# Side-chain swaps in a minibinder against a Tn5 transposase dimerisation domain-containing protein

The surface covered by the binder was largely helical, with hydrophobic side chains bordered by charged residues and short loops. It belonged to a Transposase Tn5 dimerisation domain-containing protein from Planctomycetota, and the 81-residue minibinder met it with its second and third helices. All structures and effects on binding were computed rather than measured.

Target sequence: MIVAWRTLYTTRIGREFPDVSCESVFSANEWQPVYQLVMKEEPPAEPPKLRIMIRLIARLGGYIDRARDDEPGPDTTMRGMERLHDISACWISFGPKSQPLVT

Starting binder: VSDAERRRRVAERIVREALHRARRRGLSRPEAIEEIRRRMIEAFAELRAEALRRGRSGGEVWIEAMEVIFDYLELAKRALA

Co-folded model of the target and the binder:
Amino acid sequence: MIVAWRTLYTTRIGREFPDVSCESVFSANEWQPVYQLVMKEEPPAEPPKLRIMIRLIARLGGYIDRARDDEPGPDTTMRGMERLHDISACWISFGPKSQPLVT
Amino acid sequence: VSDAERRRRVAERIVREALHRARRRGLSRPEAIEEIRRRMIEAFAELRAEALRRGRSGGEVWIEAMEVIFDYLELAKRALA
Repeated sequence: MIVAWRTLYTTRIGREFPDVSCESVFSANEWQPVYQLVMKEEPPAEPPKLRIMIRLIARLGGYIDRARDDEPGPDTTMRGMERLHDISACWISFGPKSQPLVT
Repeated sequence: VSDAERRRRVAERIVREALHRARRRGLSRPEAIEEIRRRMIEAFAELRAEALRRGRSGGEVWIEAMEVIFDYLELAKRALA
């Protein structure tokens, strides 16, 4: 339920305000790990625009970014959003920027 | 034994044990998935700490770990469907 609501909200904001910072919707512990997993690069210092992050999240859900797909389908976005919880929990616990909670 | 092999062995054990528990009706599907997630995070944090002590890059280790976690979480979700 929470993932479905959040997916709908994110998609709506992304359609209406595609160029706002993705941090309007996602925390750094959410967008940074997604960026690193999908792009295989260090996350940039400035958060990407929301439209960019939505595409990256959909790629986690199996979305194929071929020709100009302006909006991923709801199923791939939903799957990506479900993985976001797993990714964020892992990033906080053992991500490359985490401080050890227990040593 | 490689880091990748070690991670797969750990993930497989966690999934097998959680599926066994779920089949005995000790856990609902959401509870089984949450237990698997929690145990994977705990185990992979330890494996990362070991790899870092050996000089591995934290970013590379994290990416490799996440690939295994996704594979085995999907396996478990399908088995519990």

Each design was made from, and compared with, the parent sequence, meaning the best binder up to that point. Swaps always refer to the binder.

## R37N

R37N was predicted to diminish binding. The arginine, in helix 2, had rested against target H85 and D86 and formed a salt bridge with D86. Asparagine is shorter and neutral, so it probably could not replace that pairing, although the new complex could not be modelled reliably.

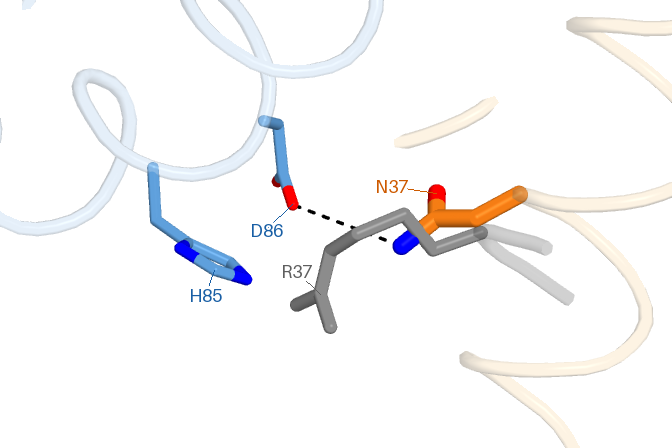
R37N beside target H85 and D86, with the old side chain in gray, the new one in orange and target residues in blue. Throughout, dashed lines are the polar contacts of just the one model drawn; only those that persist from model to model count as bonds in the text.

## F44I/R48F/L73I

Together, F44I/R48F/L73I were predicted to diminish binding sharply. Binder F44 and R48 had both contacted target F94, with R48 also hydrogen-bonding to the backbone of F94 and G95, while binder L73 lay against target D86. The swaps removed a ring and a hydrogen-bond donor, but without a dependable model none could be singled out.

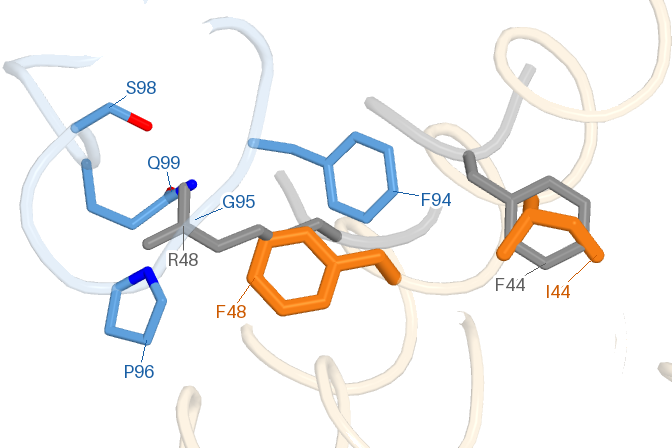
R48F and F44I near target F94, G95 and P96.

## R24L/I41L/L73W

Predicted binding was essentially unchanged by R24L/I41L/L73W. Position 24, in helix 1, made no lasting contact. Binder L41 gave up target A89, kept C90 and reached S93 and F94, while W73 touched target C90 as well as D86. Losses elsewhere, including the salt bridge from binder E67 to target K40, may have offset these gains.

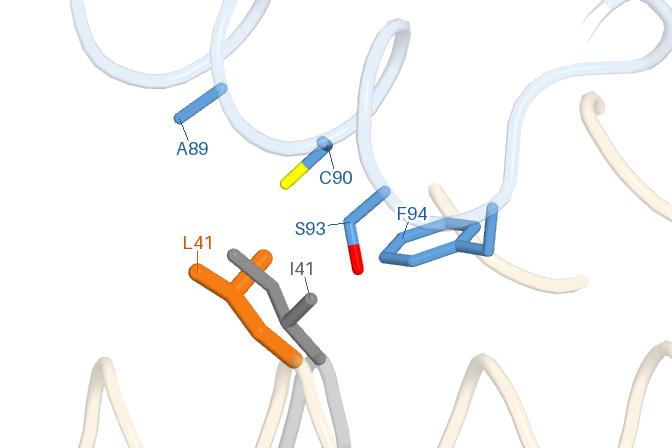
I41L with target A89, C90, S93 and F94.

## A45E/G59M

A45E/G59M made little difference to predicted binding. Binder position 45 traded contact with target F94 for a hydrogen bond to S93. Methionine at 59, in helix 3, reached target Q36, K40 and E41, where glycine had only grazed the surface. Binder E67 again lost its salt bridge, and the parent sequence was retained.

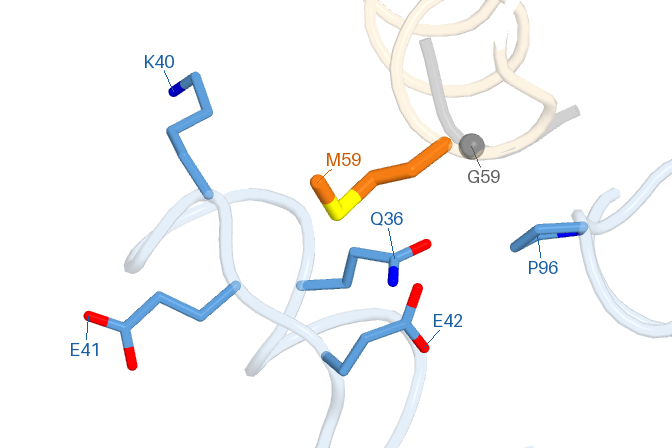
G59M with target Q36, K40 and E41.

## I41V/R48Q/L73M

The combination I41V/R48Q/L73M was predicted to boost binding and became the parent sequence. The smaller V41 still met target A89 and C90, and M73 still met target D86. Binder Q48 kept its contact and backbone hydrogen bond with target F94 but not the bond to G95. These contacts did not explain the gain, which could not be assigned to one swap.

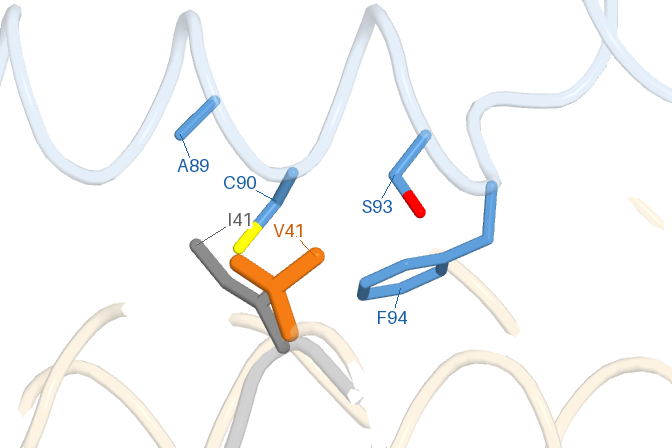
I41V with target A89, C90, S93 and F94.

## R37A

A large drop in predicted binding followed R37A, and the binder's placement became uncertain. In the parent sequence, R37 had hydrogen-bonded to target H85, touched A89 and paired with D86. Alanine offers neither reach nor charge, so this result, like R37N, suggested that the site needed a long, basic side chain.

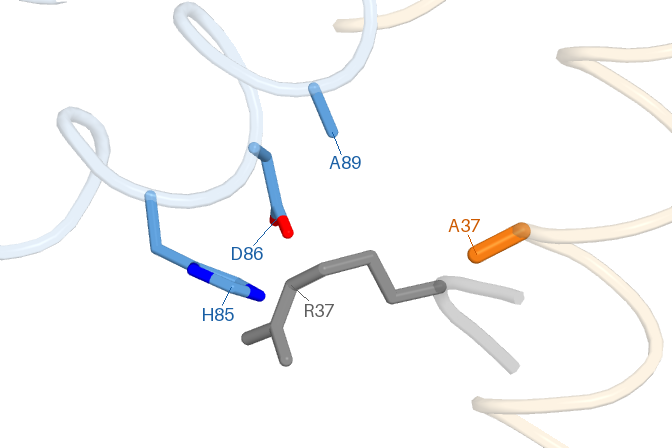
R37A beside target H85, D86 and A89.

## F70L

F70L was predicted to boost binding and was carried forward. The phenylalanine, in helix 3, had touched target L37, L60, R83 and I87, whereas leucine kept only R83 and I87. Binder I69 gained contact with target C90, and binder Q48 lost its backbone hydrogen bond. A smaller hydrophobic residue may have let the helix settle more comfortably.

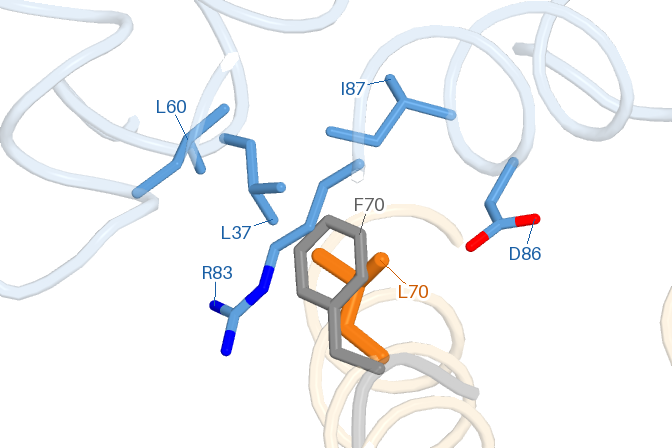
F70L among target L37, L60, R83 and I87.

## L52E

With L52E, predicted binding stayed about level. The leucine, in helix 2, had touched target Q99, and glutamate found no stable partner. That peripheral contact appeared dispensable, but the swap was not kept.

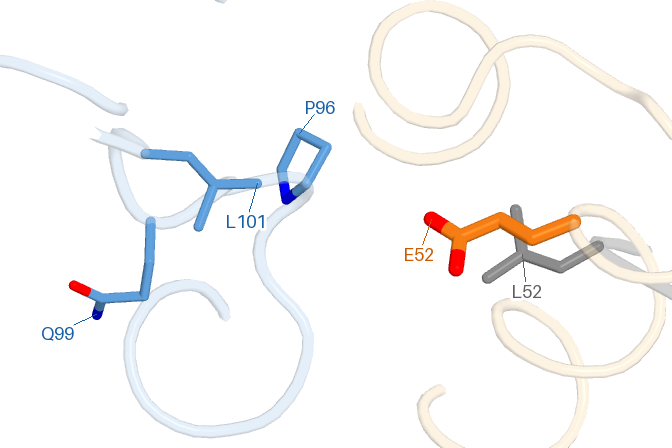
L52E near target P96, Q99 and L101.

## M73N/K77Y

M73N/K77Y was predicted to diminish binding greatly. Both helix 3 residues had engaged target D86 in the parent sequence, M73 through close contact and K77 through a salt bridge. Shortening one and neutralising the other plausibly left the aspartate poorly partnered, though no reliable arrangement emerged to show this.

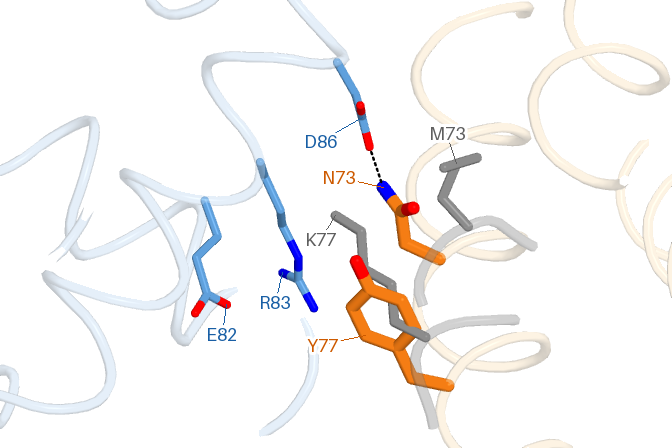
M73N and K77Y near target E82, R83 and D86.

## G58L/K77I

Predicted binding also fell steeply with G58L/K77I, leaving the docking unresolved. Binder G58 had only brushed target P96 and Q99, and leucine may have crowded them. Isoleucine at 77 could not form the salt bridge to target D86. Loss of the lysine was shared with the previous design, but was never tested alone.

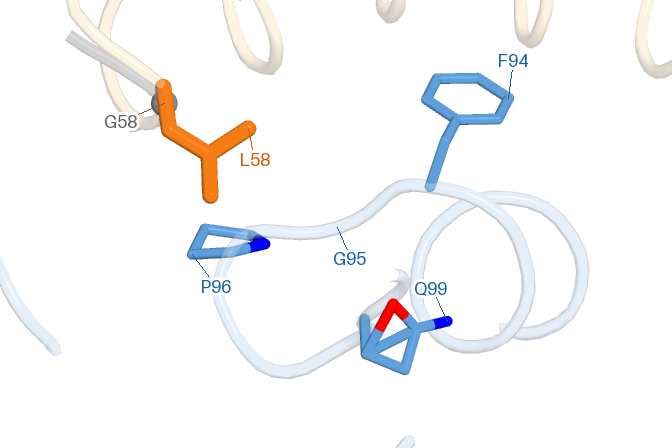
G58L near target F94, G95, P96 and Q99.

## I69Y

On its own, I69Y was predicted to diminish binding markedly. The tyrosine kept isoleucine's contact with target C90 and added a hydrogen bond to D86. However, binder R37 lost contact with target H85 and A89, and binder V41 also lost A89. The bulky ring on helix 3 may have displaced helix 2, outweighing the new bond.

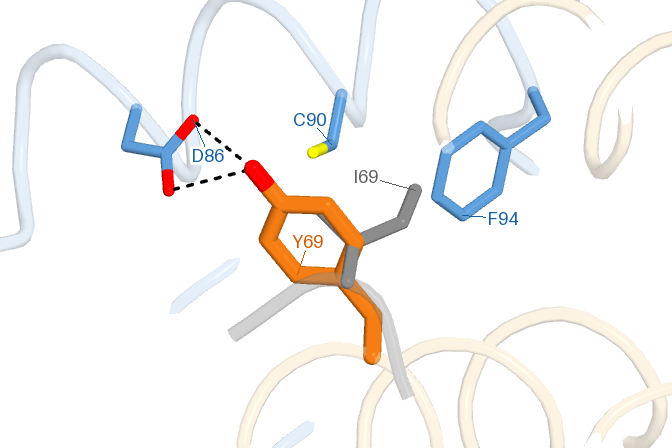
I69Y with target D86, C90 and F94.

## W62F/I63V

W62F/I63V was predicted to boost binding, giving a new parent sequence. Binder F62 retained tryptophan's contacts with target P33, W91, F94, G95 and P96, and exchanged I87 for C90. Binder V63 added target L37 to Q36 and K40. Smaller side chains of the same character may have fitted this mostly hydrophobic patch better, although their contributions were not separated.

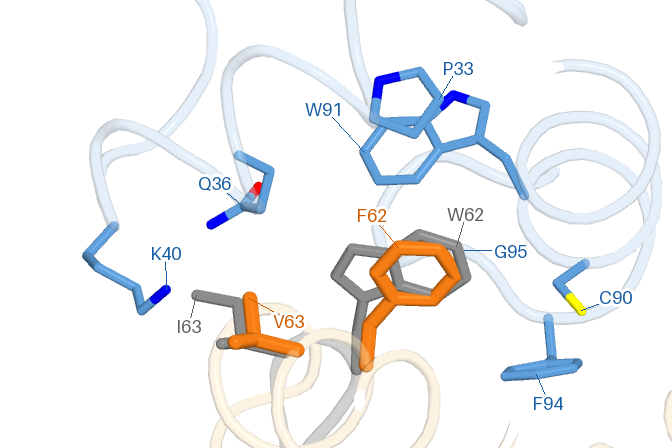
W62F and I63V with target P33, Q36, K40, C90, W91 and F94.

## F44L/E67D

The pair F44L/E67D was predicted to diminish binding substantially. Binder L44 still touched target F94, but without an aromatic ring. The shorter D67 lost the salt bridge to target K40, and binder V63 lost target L37. Since that bridge had vanished earlier without a net penalty, its loss was probably not the whole explanation.

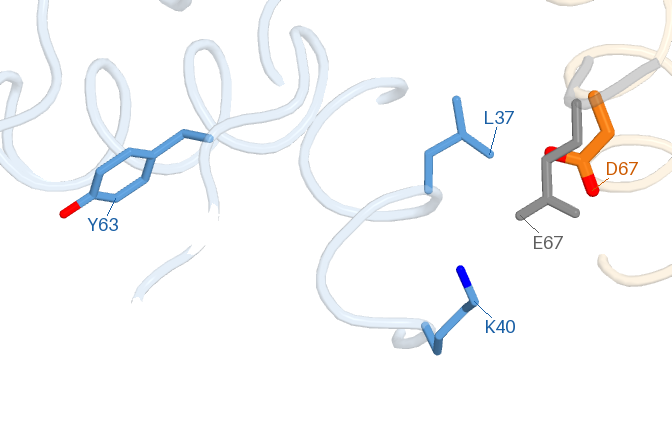
E67D near target L37 and K40.

## E34D/L70E

E34D/L70E produced a large decline in predicted binding. Binder position 34 lost only a marginal contact with target H85. Binder E70 formed a salt bridge with target R83 but gave up I87, while binder V41 lost target A89 and C90. Placing a charge beside a hydrophobic patch may have cost more than the bridge returned.

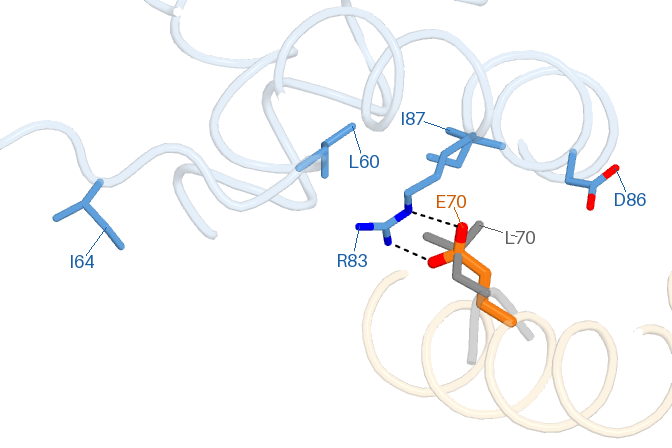
L70E with target L60, R83, D86 and I87.

## R37D/M73F

R37D/M73F was predicted to diminish binding severely. Binder F73 still met target D86, but D37 had no persistent contacts, and binder V41 shifted from target A89 and C90 to F94. Repulsion between binder D37 and target D86 was a plausible cause, consistent with the other replacements of this arginine.

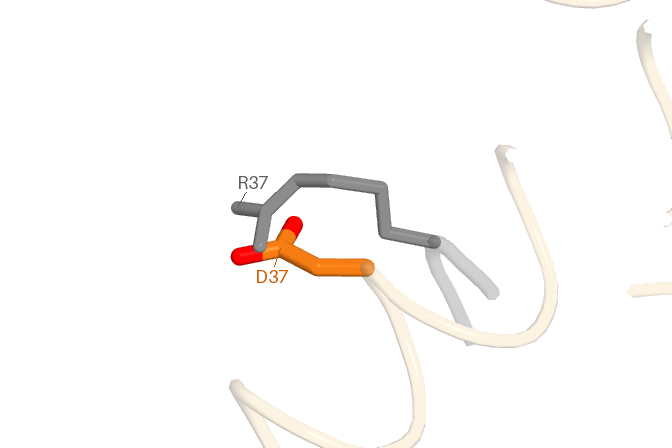
R37D, with the old binder laid onto the new pose and no target residue close enough to be drawn.

## F62Y/V63E/M66Y

Binding was predicted to be much diminished by F62Y/V63E/M66Y, which yielded no trustworthy complex. Binder F62 had occupied the patch around target W91 and F94, V63 had met target L37, and M66 had spanned target L37, D86, I87 and C90. Two hydroxyl groups, a charge and extra bulk probably suited this surface poorly.

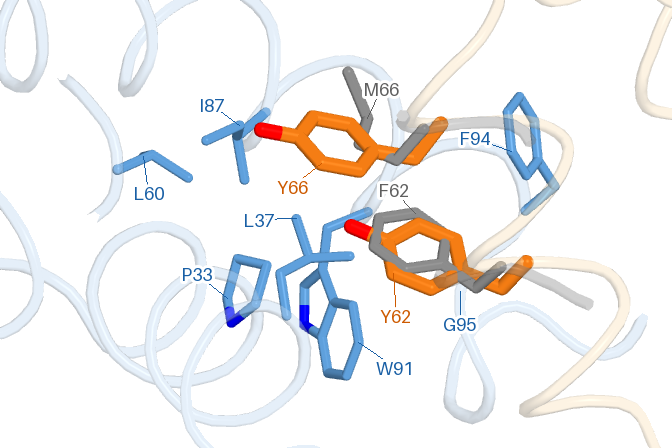
F62Y and M66Y among target P33, L37, I87, W91 and F94.

## A49R

A49R was roughly neutral for predicted binding and was not adopted. Neither side chain at this helix 2 position held a contact with the target, which likely explained the tolerance.

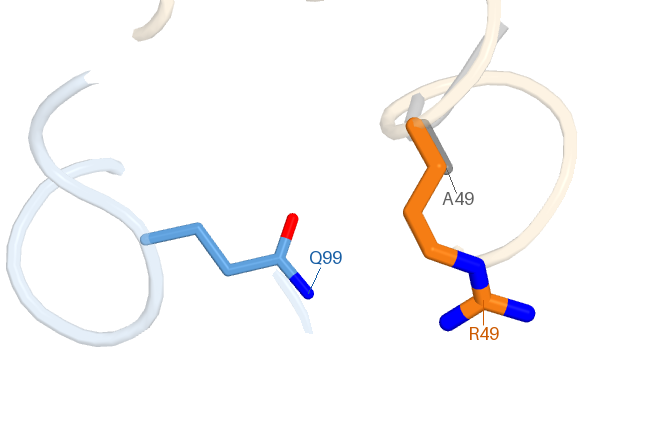
A49R near target Q99.

## G58A/V68I/E74D

No appreciable change in predicted binding accompanied G58A/V68I/E74D, so the parent sequence stood. Binder A58 made fuller contact with target P96 than glycine had, and position 68 stayed out of the interface. Binder D74 preserved the salt bridge to target R83, suggesting that either acid could serve there.

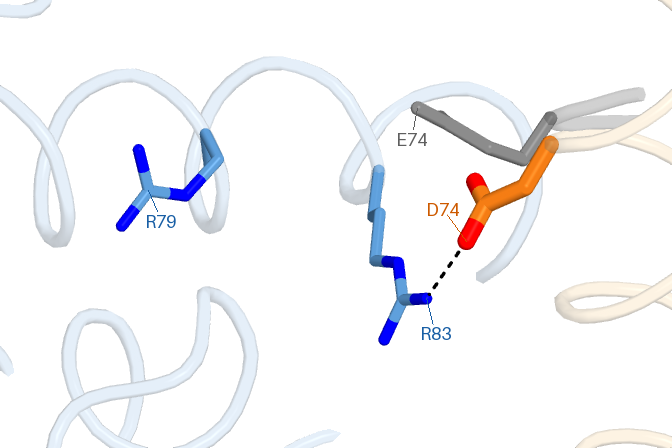
E74D near target R79 and R83.

## Final sequence and preferences of the target

The best design carried I41V/R48Q/W62F/I63V/F70L/L73M. It was predicted to bind far better than the starting binder, with a confidently modelled interface.

Final binder: VSDAERRRRVAERIVREALHRARRRGLSRPEAIEEIRRRMVEAFAELQAEALRRGRSGGEVFVEAMEVILDYMELAKRALA

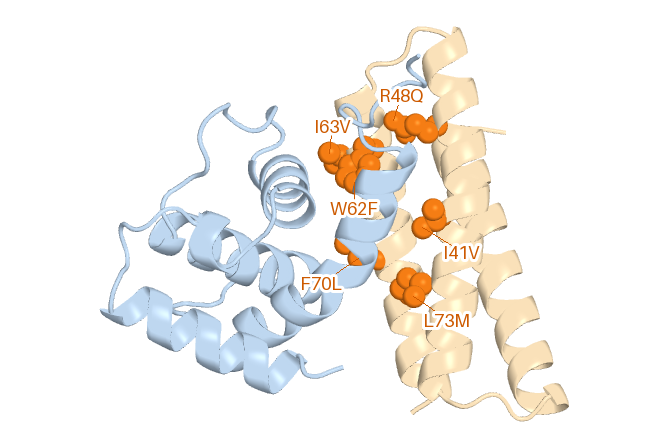
The final complex, with the target in pale blue, the binder in pale orange and side chains that differ from the start as orange spheres.

The predictions favored a hydrophobic centre of moderate bulk. Binder F62, V63, M66, I69 and L70 covered the surface formed by target L37, I87, C90, W91 and F94. From helix 2, binder V41 met target A89 and C90, while F44, A45 and Q48 gathered around target F94.

At the edges, the predictions favored complementary charge, most clearly binder R37 opposite target D86. That aspartate also contacted binder M73 and paired with K77, although the evidence for the lysine came only from combined swaps. Acids at binder positions 67 and 74 paired with target K40 and R83.

The predictions argued against replacing binder R37 or placing tyrosine at 69 and, less directly, against removing K77 or the ring at 44, or adding polar groups at 62, 63, 66 and 70. Added hydrogen bonds and salt bridges did not improve predicted binding when they came at the expense of hydrophobic contact.